Designing a small binder for LptA

The surface our binder covers is an exposed strand near the start of the target chain, together with the largely hydrophobic face beside it. The target is LptA, a bacterial periplasmic protein that helps carry lipopolysaccharide to the outer membrane. Every structure and outcome here is a computed prediction, and none comes from a measurement.

The target sequence is: MNAENMKKEVHFLGNVMIKQANNWLHGDKVIVYFDENNATNKYEAIGKVTFEFKKEKSFYKGSANKVTYFPVKSQYILTGKAVIDDQVNKRHVNGDEIVFDMLTGNANVKGSRKKPVKFIFDMENAK

The starting binder, 64 residues long, is: NPEPEILRFTVPLADGRTTEVTIIANEVEFDLPDAPDEATRRRYLREVFRALSRYLGFLPPEEN

This is the structural model for those sequences.
């Protein structure tokens, strides 16, 4: 019995751009992983990743060597020279890794150039 | 240089409307299970495209 034989992946290779309305992500490579139920498990953008995510109440710009997105959790993990710039709340976060929750706007930072700055700003968006 | 690959597909929004997602890359590679025939391979491709349209993380969590 060999469930791993049902691996499904899509690889987008070379100067990858993903666009939807005013949202975009650019990277050298993007891999989409599917689980055994054909639901998207995660996607990874790798290599000089940059993005802008804009909607009515939020506007984020970011960059990293790698960005992993987990759709079920609405969670982004930015790895390697990671930066998120919250244009609405005028906040800038950087470090070796940023775990960003798109639903709440929380960003947890690990490893910084000098001293980590904890970035918790969903309270400005909480009523 | 080769022409880039462009994929466009429709993604449903929470309010029942749709949006278009465009993916541009130099190459697209589908790493799928082996299929016994062409019809099965096309089904795998359709399943993958449908799953992509549901889970790309560009859509706002709530609109309107």
């Amino acid at each position: 019995m060999n469930a791993e034989n049902m691996k499904k992946e899509v690889h987008f290779l070379g100067n990858v751009m993903i666009k939807q309305a005013n949202n975009w992500l650019h990277g050298d490579k993007v891999i989409v992983y599917f689980d055994e139920n054909n639901a998207t498990n995660k996607y990874e953008a790798i290599g000089k990743v940059t993005f802008e995510f804009k909607k009515e109440k939020s506007f984020y710009k970011g960059s990293a060597n790698k960005v992993t997105y987990f759709p079920v959790k609405s969670q982004y993990i930015l790895t390697g020279k990671a930066v998120i710039d919250d244009q609405v709340n005028k906040r800038h976060v950087n470090g070796d890794e940023i775990v960003f929750d798109m639903l709440t706007g929380n960003a947890n930072v690990k490893g910084s150039r000098k001293k980590p700055v904890k970035f918790i700003f969903d309270m400005e968006n909480a009523k | 240089n080769p022409e880039p690959e462009i994929l466009r597909f429709t993604v449903p929004l929470a309010d029942g409307r749709t949006t278009e997602v465009t993916i541009i890359a130099n190459e697209v590679e589908f790493d799928l299970p082996d299929a016994p025939d062409e019809a099965t391979r096309r089904r795998y491709l359709r399943e993958v495209f449908r799953a992509l349209s549901r889970y790309l993380g560009f859509l706002p969590p709530e609109e309107n």

In the starting model, the binder's second strand pairs with the target through backbone hydrogen bonds, from target His11 to Lys19. Binder Ile23, Ala25 and Val28 lie against target Phe12. The binder's helix rests on target Phe34, and the loop after it reaches target Ile18, Gln20 and Pro71. Each mutant is made from the best design so far and compared with it.

Should a mutant changing asparagine 26 to aspartate and leucine 56 to phenylalanine bind worse than the starting design? No, it is predicted to bind better. On the second strand, Asp26 keeps the backbone bonds to target Leu13 and Gly14 and adds a hydrogen bond to target Asn15. In the loop, Leu56 only grazed target Tyr69, whereas the larger Phe56 lies against target Gln20 and Asn23. Either could help, and the binder also shifts, losing the salt bridge from its Glu47 to target Lys8. Both changes are carried forward.

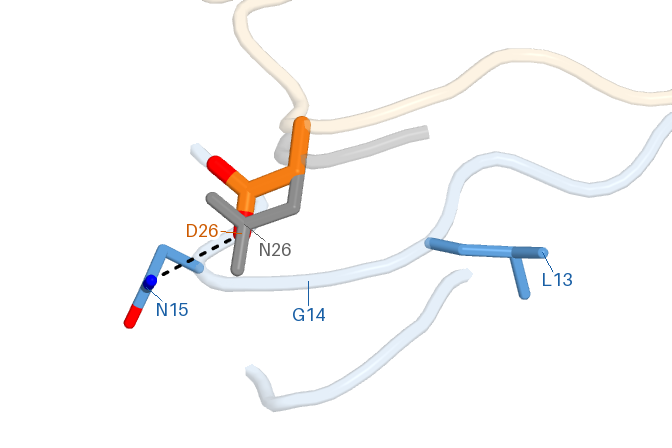
Asparagine 26 to aspartate beside target Leu13, Gly14 and Asn15, with the old side chain gray, the new one orange and the target's residues blue. Dashes in these pictures mark polar contacts in a single prediction; the description keeps to bonds found in a majority of the models.

Does changing threonine 22 to tryptophan and proline 33 to glutamate make a better or a worse binder? Neither; predicted binding stays comparable. Trp22 makes the same backbone bond to target Lys19 as threonine, and its ring finds no steady partner. In the loop after the strand, Glu33 keeps proline's contact with target Met6 but loses target Lys8, despite their opposite charges. We keep neither change.

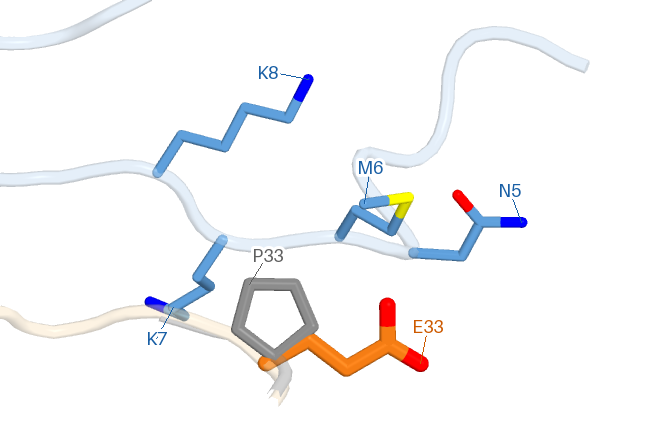
Proline 33 to glutamate, with target Asn5, Met6, Lys7 and Lys8.

Would valine 21 to alanine, together with glutamate 29 to proline, strengthen the grip? No, the predicted grip is much weaker. Ala21 still touches target Gln20, but Pro29 merely rests on target His11, where glutamate made a backbone bond. Proline has no amide hydrogen to donate, so it plausibly breaks the strand pairing. The binder moves, and its Asp31 also loses a backbone bond to target Glu9. Proline is the likelier cause, though it is not tested alone.

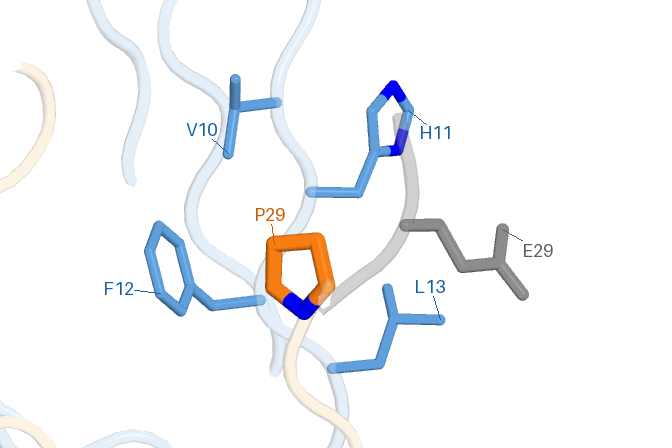
Glutamate 29 to proline, with target Val10, His11, Phe12 and Leu13.

Should we expect glutamate 27 to arginine to bind worse than the best design so far? No, the prediction is about the same. Both residues bond to the backbone of target Leu13 and lie against it. The binder settles a little differently, but reversing this charge brings no evident benefit here, and glutamate stays.

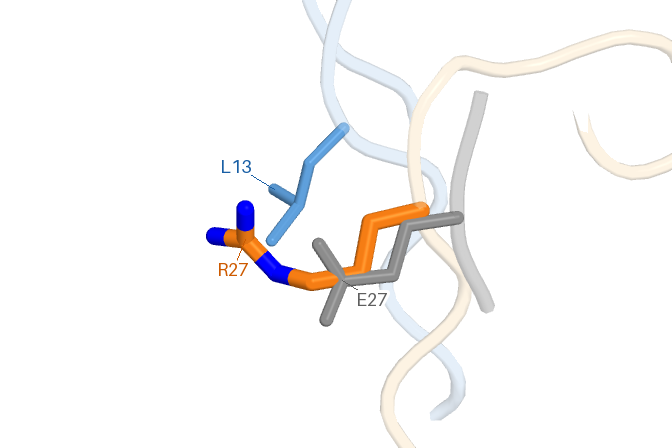
Glutamate 27 to arginine, beside target Leu13.

Is the binder better or worse for changing phenylalanine 58 to isoleucine? It is predicted to be worse. In the loop after the helix, Phe58 rests on target Tyr69, while Ile58 finds no lasting contact. A shorter, branched side chain probably cannot reach the surface that the flat ring covers, so phenylalanine stays.

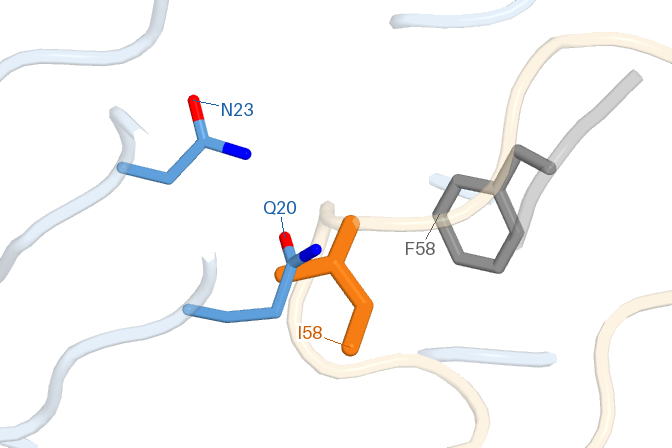
Phenylalanine 58 to isoleucine near target Gln20 and Asn23, with the old binder laid onto the new pose.

Would glutamate 27 to methionine and arginine 54 to leucine tighten the hold? No, the modelled hold weakens. Met27 meets target Leu13 just as glutamate does, and loop position 54 has no steady target partner with either side chain. The contacts do not explain this loss, and both changes are dropped.

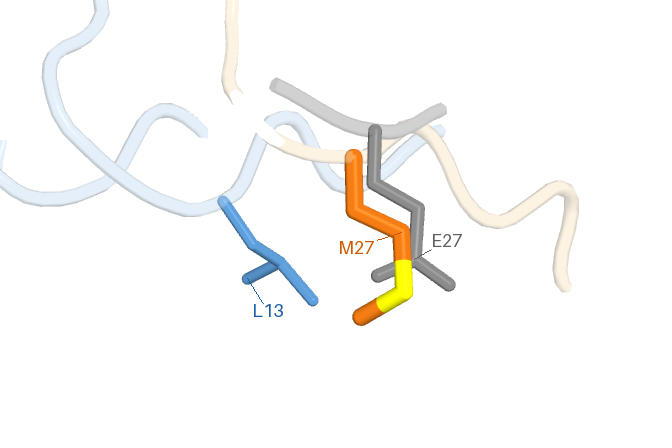
Glutamate 27 to methionine, beside target Leu13.

Should the mutant with isoleucine 24 to methionine and proline 33 to valine bind less well? Yes, it is predicted to bind far less well. Met24 preserves the backbone bond to target Met17. Val33 keeps target Met6 and loses Lys8, and binder Leu7 leaves target Phe12. Yet those same losses accompanied Glu33 without harm, so they are a poor explanation. Methionine may support the strand less well than branched isoleucine, but we cannot separate the changes.

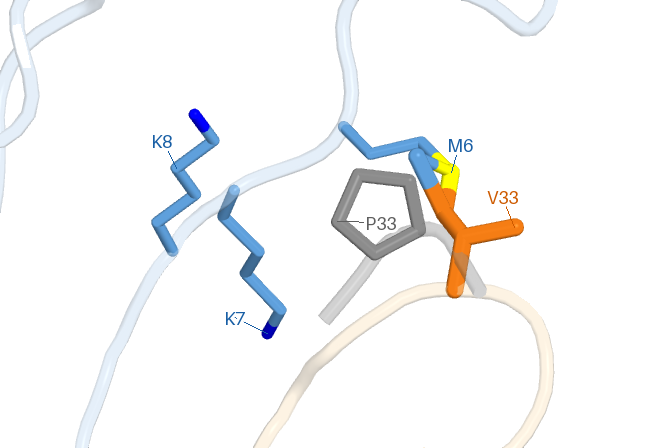
Proline 33 to valine, with target Met6, Lys7 and Lys8.

Do leucine 52 to asparagine and glycine 57 to proline give a better or a worse binder? A better one, by prediction. On the helix, Leu52 touched target Tyr43; Asn52 instead hydrogen bonds to the backbone of target Asn38 and Thr40, a job leucine's side chain cannot do. Gly57 had no steady partner, while Pro57 nestles against target Ile18, Tyr43 and Tyr69 and may stiffen its loop. The binder repositions, bringing its Leu45 and Phe49 onto target Val10. The credit belongs to the pair, and both are carried forward.

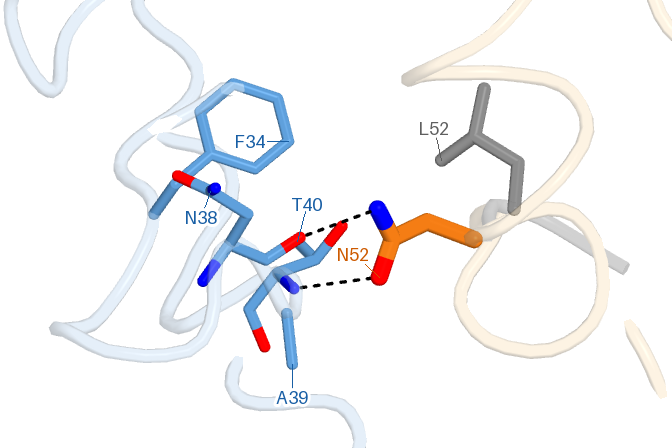
Leucine 52 to asparagine with target Phe34, Asn38, Ala39 and Thr40, the old binder laid onto the new pose.

Would glutamate 27 to arginine strengthen the grip of this new design? Yes, it strengthens predicted binding. Its local contacts with target Leu13 are unchanged. The gains lie elsewhere, notably at the target's C-terminal tail, where binder Pro12 makes a backbone bond to target Lys127 and binder Ala14 lies against target Asn125. How arginine would cause that is unclear, but a change that is neutral in one design can evidently help another. Arg27 is carried forward.

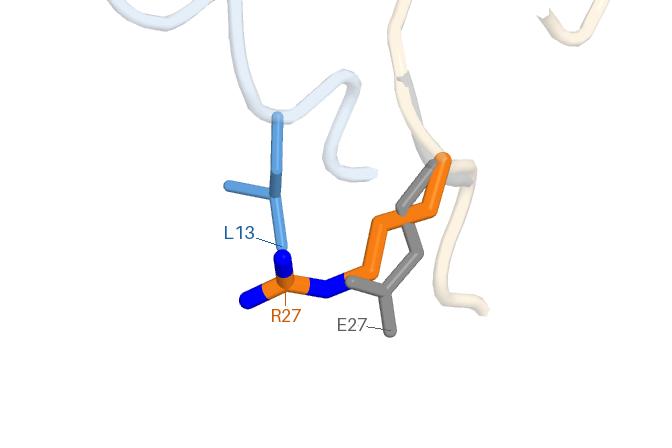
Glutamate 27 to arginine, next to target Leu13.

Should leucine 59 to alanine bind worse than the best design so far? Yes, far worse in the prediction. Loop residue Leu59 contacts both target Gln20 and Glu124 of the tail, whereas alanine only brushes target Gln20 and Asn23. Binder Pro12, Leu13 and Ala14 lose contacts with the tail as well. Leucine's bulk may help hold that tail in place, and we retain it.

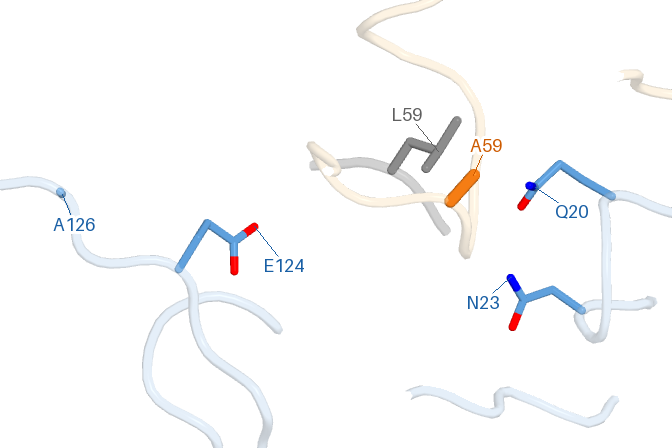
Leucine 59 to alanine, with target Gln20, Asn23, Glu124 and Ala126.

Is a mutant with aspartate 31 to asparagine and tyrosine 55 to serine better or worse? Its computed binding is much worse. Asp31 has a backbone bond to target Lys7, which Asn31 scarcely touches. Just after the helix, Tyr55 covers target Thr40 and Pro71, while little Ser55 only skims target Thr40 and Tyr43. The binder shifts and loses tail contacts. Either change could be responsible.

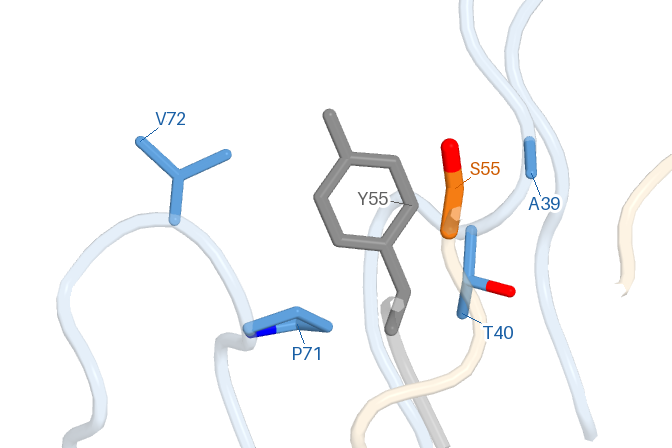
Tyrosine 55 to serine, with target Ala39, Thr40, Pro71 and Val72.

Would alanine 51 to glutamate, paired with tyrosine 55 to serine, improve the grip? No, the predicted grip weakens greatly. Helix position 51 has no steady target contact before or after. Ser55 hydrogen bonds to target Thr40 and still touches Pro71, but tail contacts are lost again. Suspicion falls on the change these mutants share.

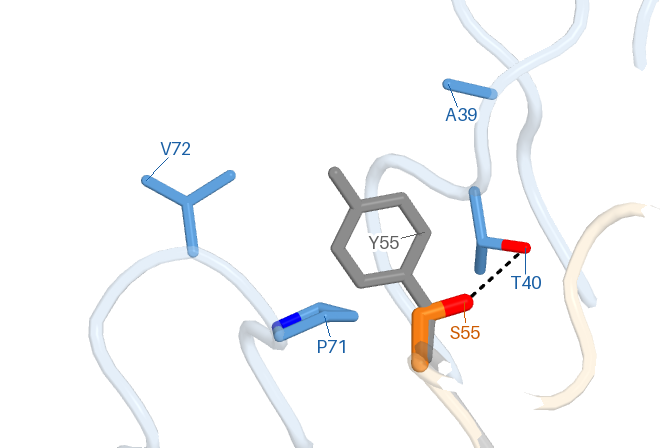
Tyrosine 55 to serine, near target Ala39, Thr40, Pro71 and Val72.

Should phenylalanine 30 to leucine with tyrosine 55 to serine bind more weakly? Yes, it is expected to bind much more weakly. Phe30, just past the strand, spans target Met6 and Val10, and the smaller leucine keeps only Val10. Ser55 bonds to target Thr40 but leaves Pro71. The binder moves and tail contacts go, so leucine's own effect remains uncertain.

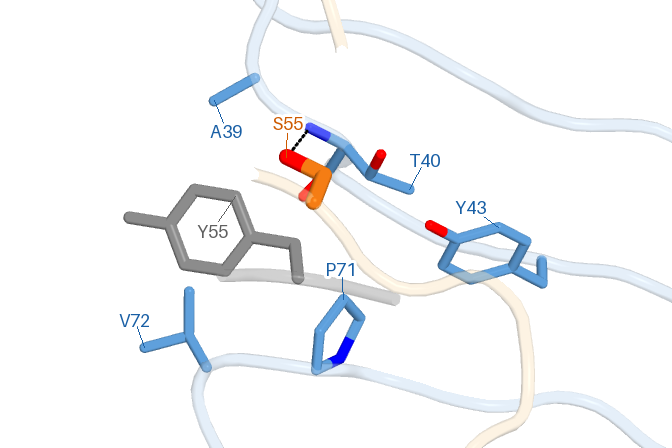
Tyrosine 55 to serine, among target Ala39, Thr40, Tyr43, Pro71 and Val72.

Does tyrosine 55 to serine alone make the binder better or worse? Much worse, the prediction says. Serine touches target Pro71 and makes a hydrogen bond involving the backbone with target Tyr43, but no longer covers target Thr40. Binder Phe49 also leaves target Phe34. This change is enough by itself for a large loss, so the preceding pairs say little about its companions. A hydroxyl apparently cannot replace the whole tyrosine.

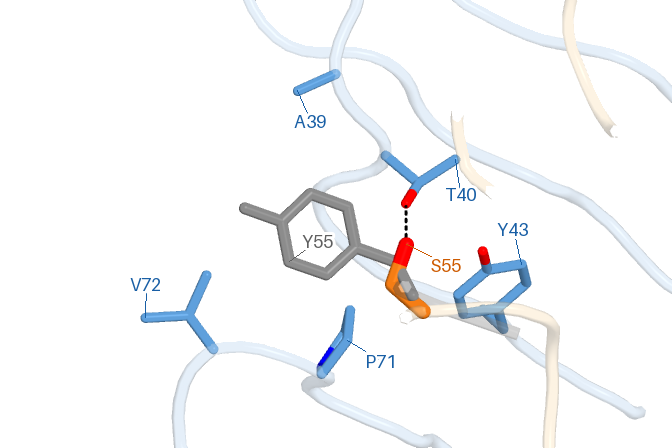
Tyrosine 55 to serine as a single change, with target Ala39, Thr40, Tyr43, Pro71 and Val72.

Would phenylalanine 58 to tryptophan strengthen binding? No, predicted binding falls sharply. Phe58 now sits against target Ile18, Asn23 and Trp24, with a backbone-mediated hydrogen bond to target Tyr76. Tryptophan keeps all this and adds target Gln20, Leu25 and Phe53. Elsewhere, however, binder Phe30 and Val48 leave target Met6, and binder Asp31 loses its bond to target Lys7. The larger ring may fit only at the expense of the rest of the interface. With isoleucine also poorer, phenylalanine seems the best fit of those tried.

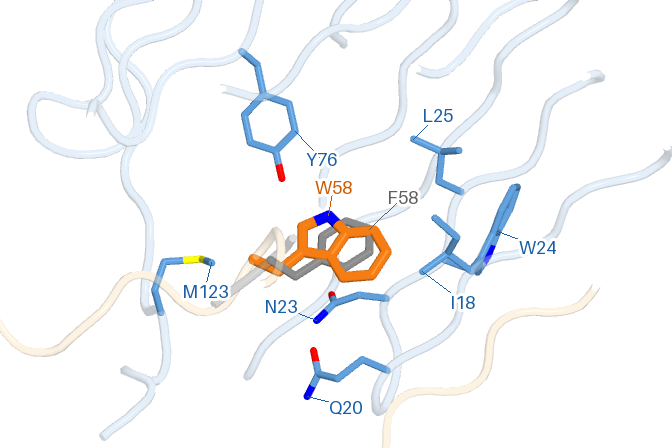
Phenylalanine 58 to tryptophan, with target Ile18, Gln20, Asn23, Trp24, Leu25, Tyr76 and Met123.

Should tyrosine 55 to methionine bind worse than the best design so far? Yes, the model has it far worse. Methionine keeps target Thr40 but trades Pro71 for Phe34, as the binder shifts and loses tail contacts. Taken with serine, this suggests that the site prefers a broad, rigid ring, a common partner for proline. Tyrosine stays.

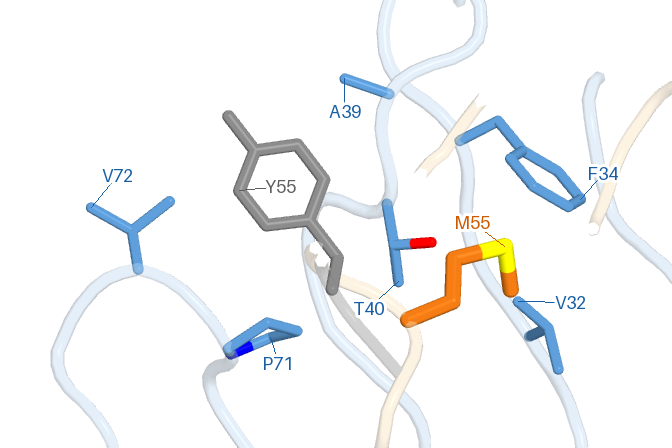
Tyrosine 55 to methionine, with target Val32, Phe34, Ala39, Thr40, Pro71 and Val72.

Do valine 28 to isoleucine and aspartate 31 to asparagine leave the binder better or worse? Worse, as computed. Ile28 lies on target Phe12 as valine does. Asn31 again loses the backbone bond to target Lys7, and binder Ala14 and Pro60 lose contacts with target Asn125. Aspartate's charge may help it stay near the lysine, but asparagine is not tested alone. Neither change is kept.

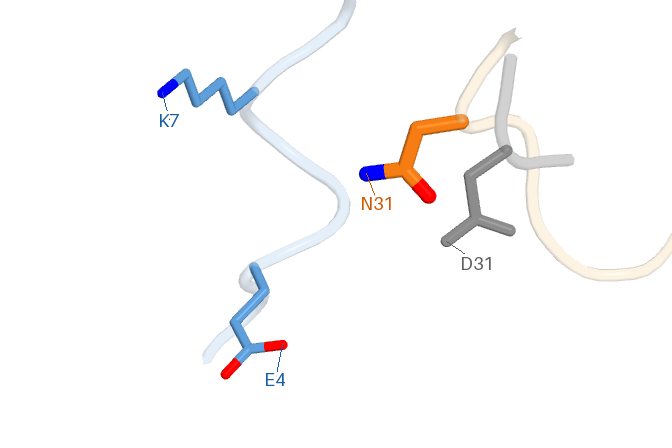
Aspartate 31 to asparagine, with target Glu4 and Lys7.

Would isoleucine 23 to valine give a firmer grip? No, a much weaker one is predicted. Valine still touches target Phe12 and Ile18 from the middle of the paired strand, but binder residues 12 to 14 lose tail contacts. Being one carbon smaller, it may fill this hydrophobic site less snugly, although the local contacts do not show it. Isoleucine stays.

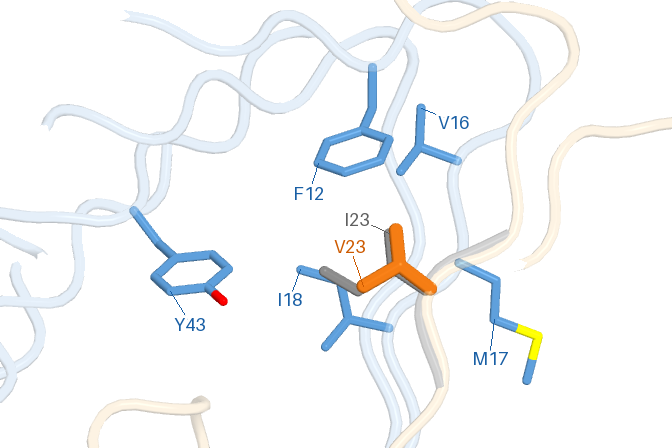
Isoleucine 23 to valine, with target Phe12, Val16, Met17, Ile18 and Tyr43.

Should glutamate 20 to tyrosine bind worse? Yes, it is predicted to. Both side chains on this strand position barely meet target Lys19, Gln20 and Ala21, and the only gain is binder Leu32 touching target Met1. These contacts leave the decline unexplained, and glutamate stays.

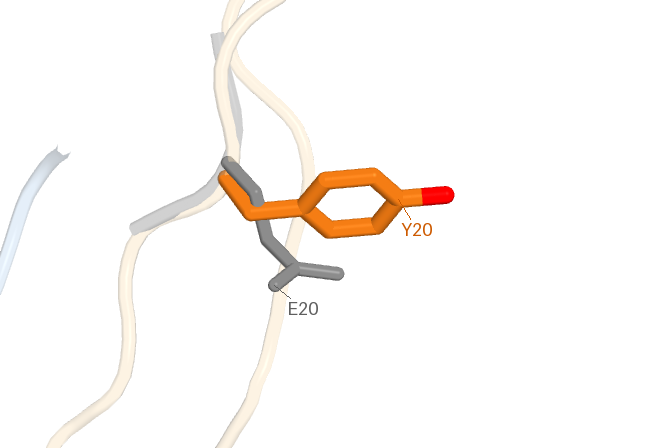
Glutamate 20 to tyrosine, with no target residue close enough to be drawn.

The best design overall carries asparagine 26 to aspartate, glutamate 27 to arginine, leucine 52 to asparagine, leucine 56 to phenylalanine and glycine 57 to proline. It is predicted to bind far better than the start, and its interface is modelled with confidence.

Its sequence is: NPEPEILRFTVPLADGRTTEVTIIADRVEFDLPDAPDEATRRRYLREVFRANSRYFPFLPPEEN

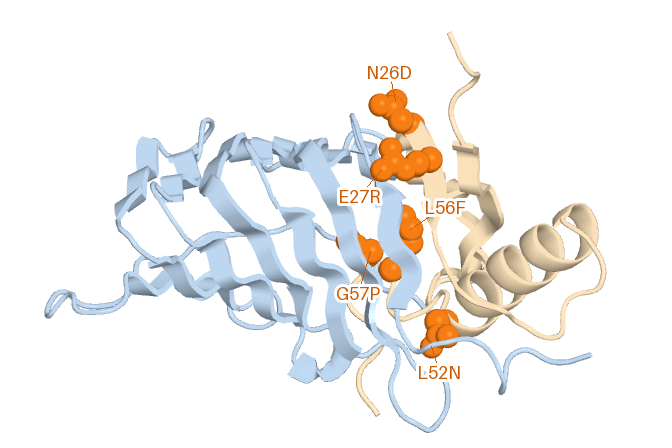
The whole final complex, with the target pale blue, the binder pale orange and the side chains that differ from the start as orange spheres.

What, then, does LptA want from a binder? The predictions favor a strand, binder residues 22 to 29, paired with target His11 through Lys19. Along it, they favor isoleucine at 23 against target Phe12 and Ile18, and arginine at 27 once the other retained changes are present. Asp26 and Asn52 offer hydrogen bonds to target loops, while Phe56 and Pro57 add nonpolar contact, though each arrives with a partner and none earns separate credit.

The loop after the helix appears especially demanding. The predictions favor tyrosine at binder position 55 over target Thr40 and Pro71, phenylalanine at 58 against target Ile18 and Trp24, and leucine at 59 between target Gln20 and Glu124. They also tend to favor designs whose residues 12 to 14 hold the target's tail. They argue against shrinking binder residues 23, 55 or 59, making 55 a flexible chain, putting isoleucine or tryptophan at 58, and probably placing proline within the paired strand.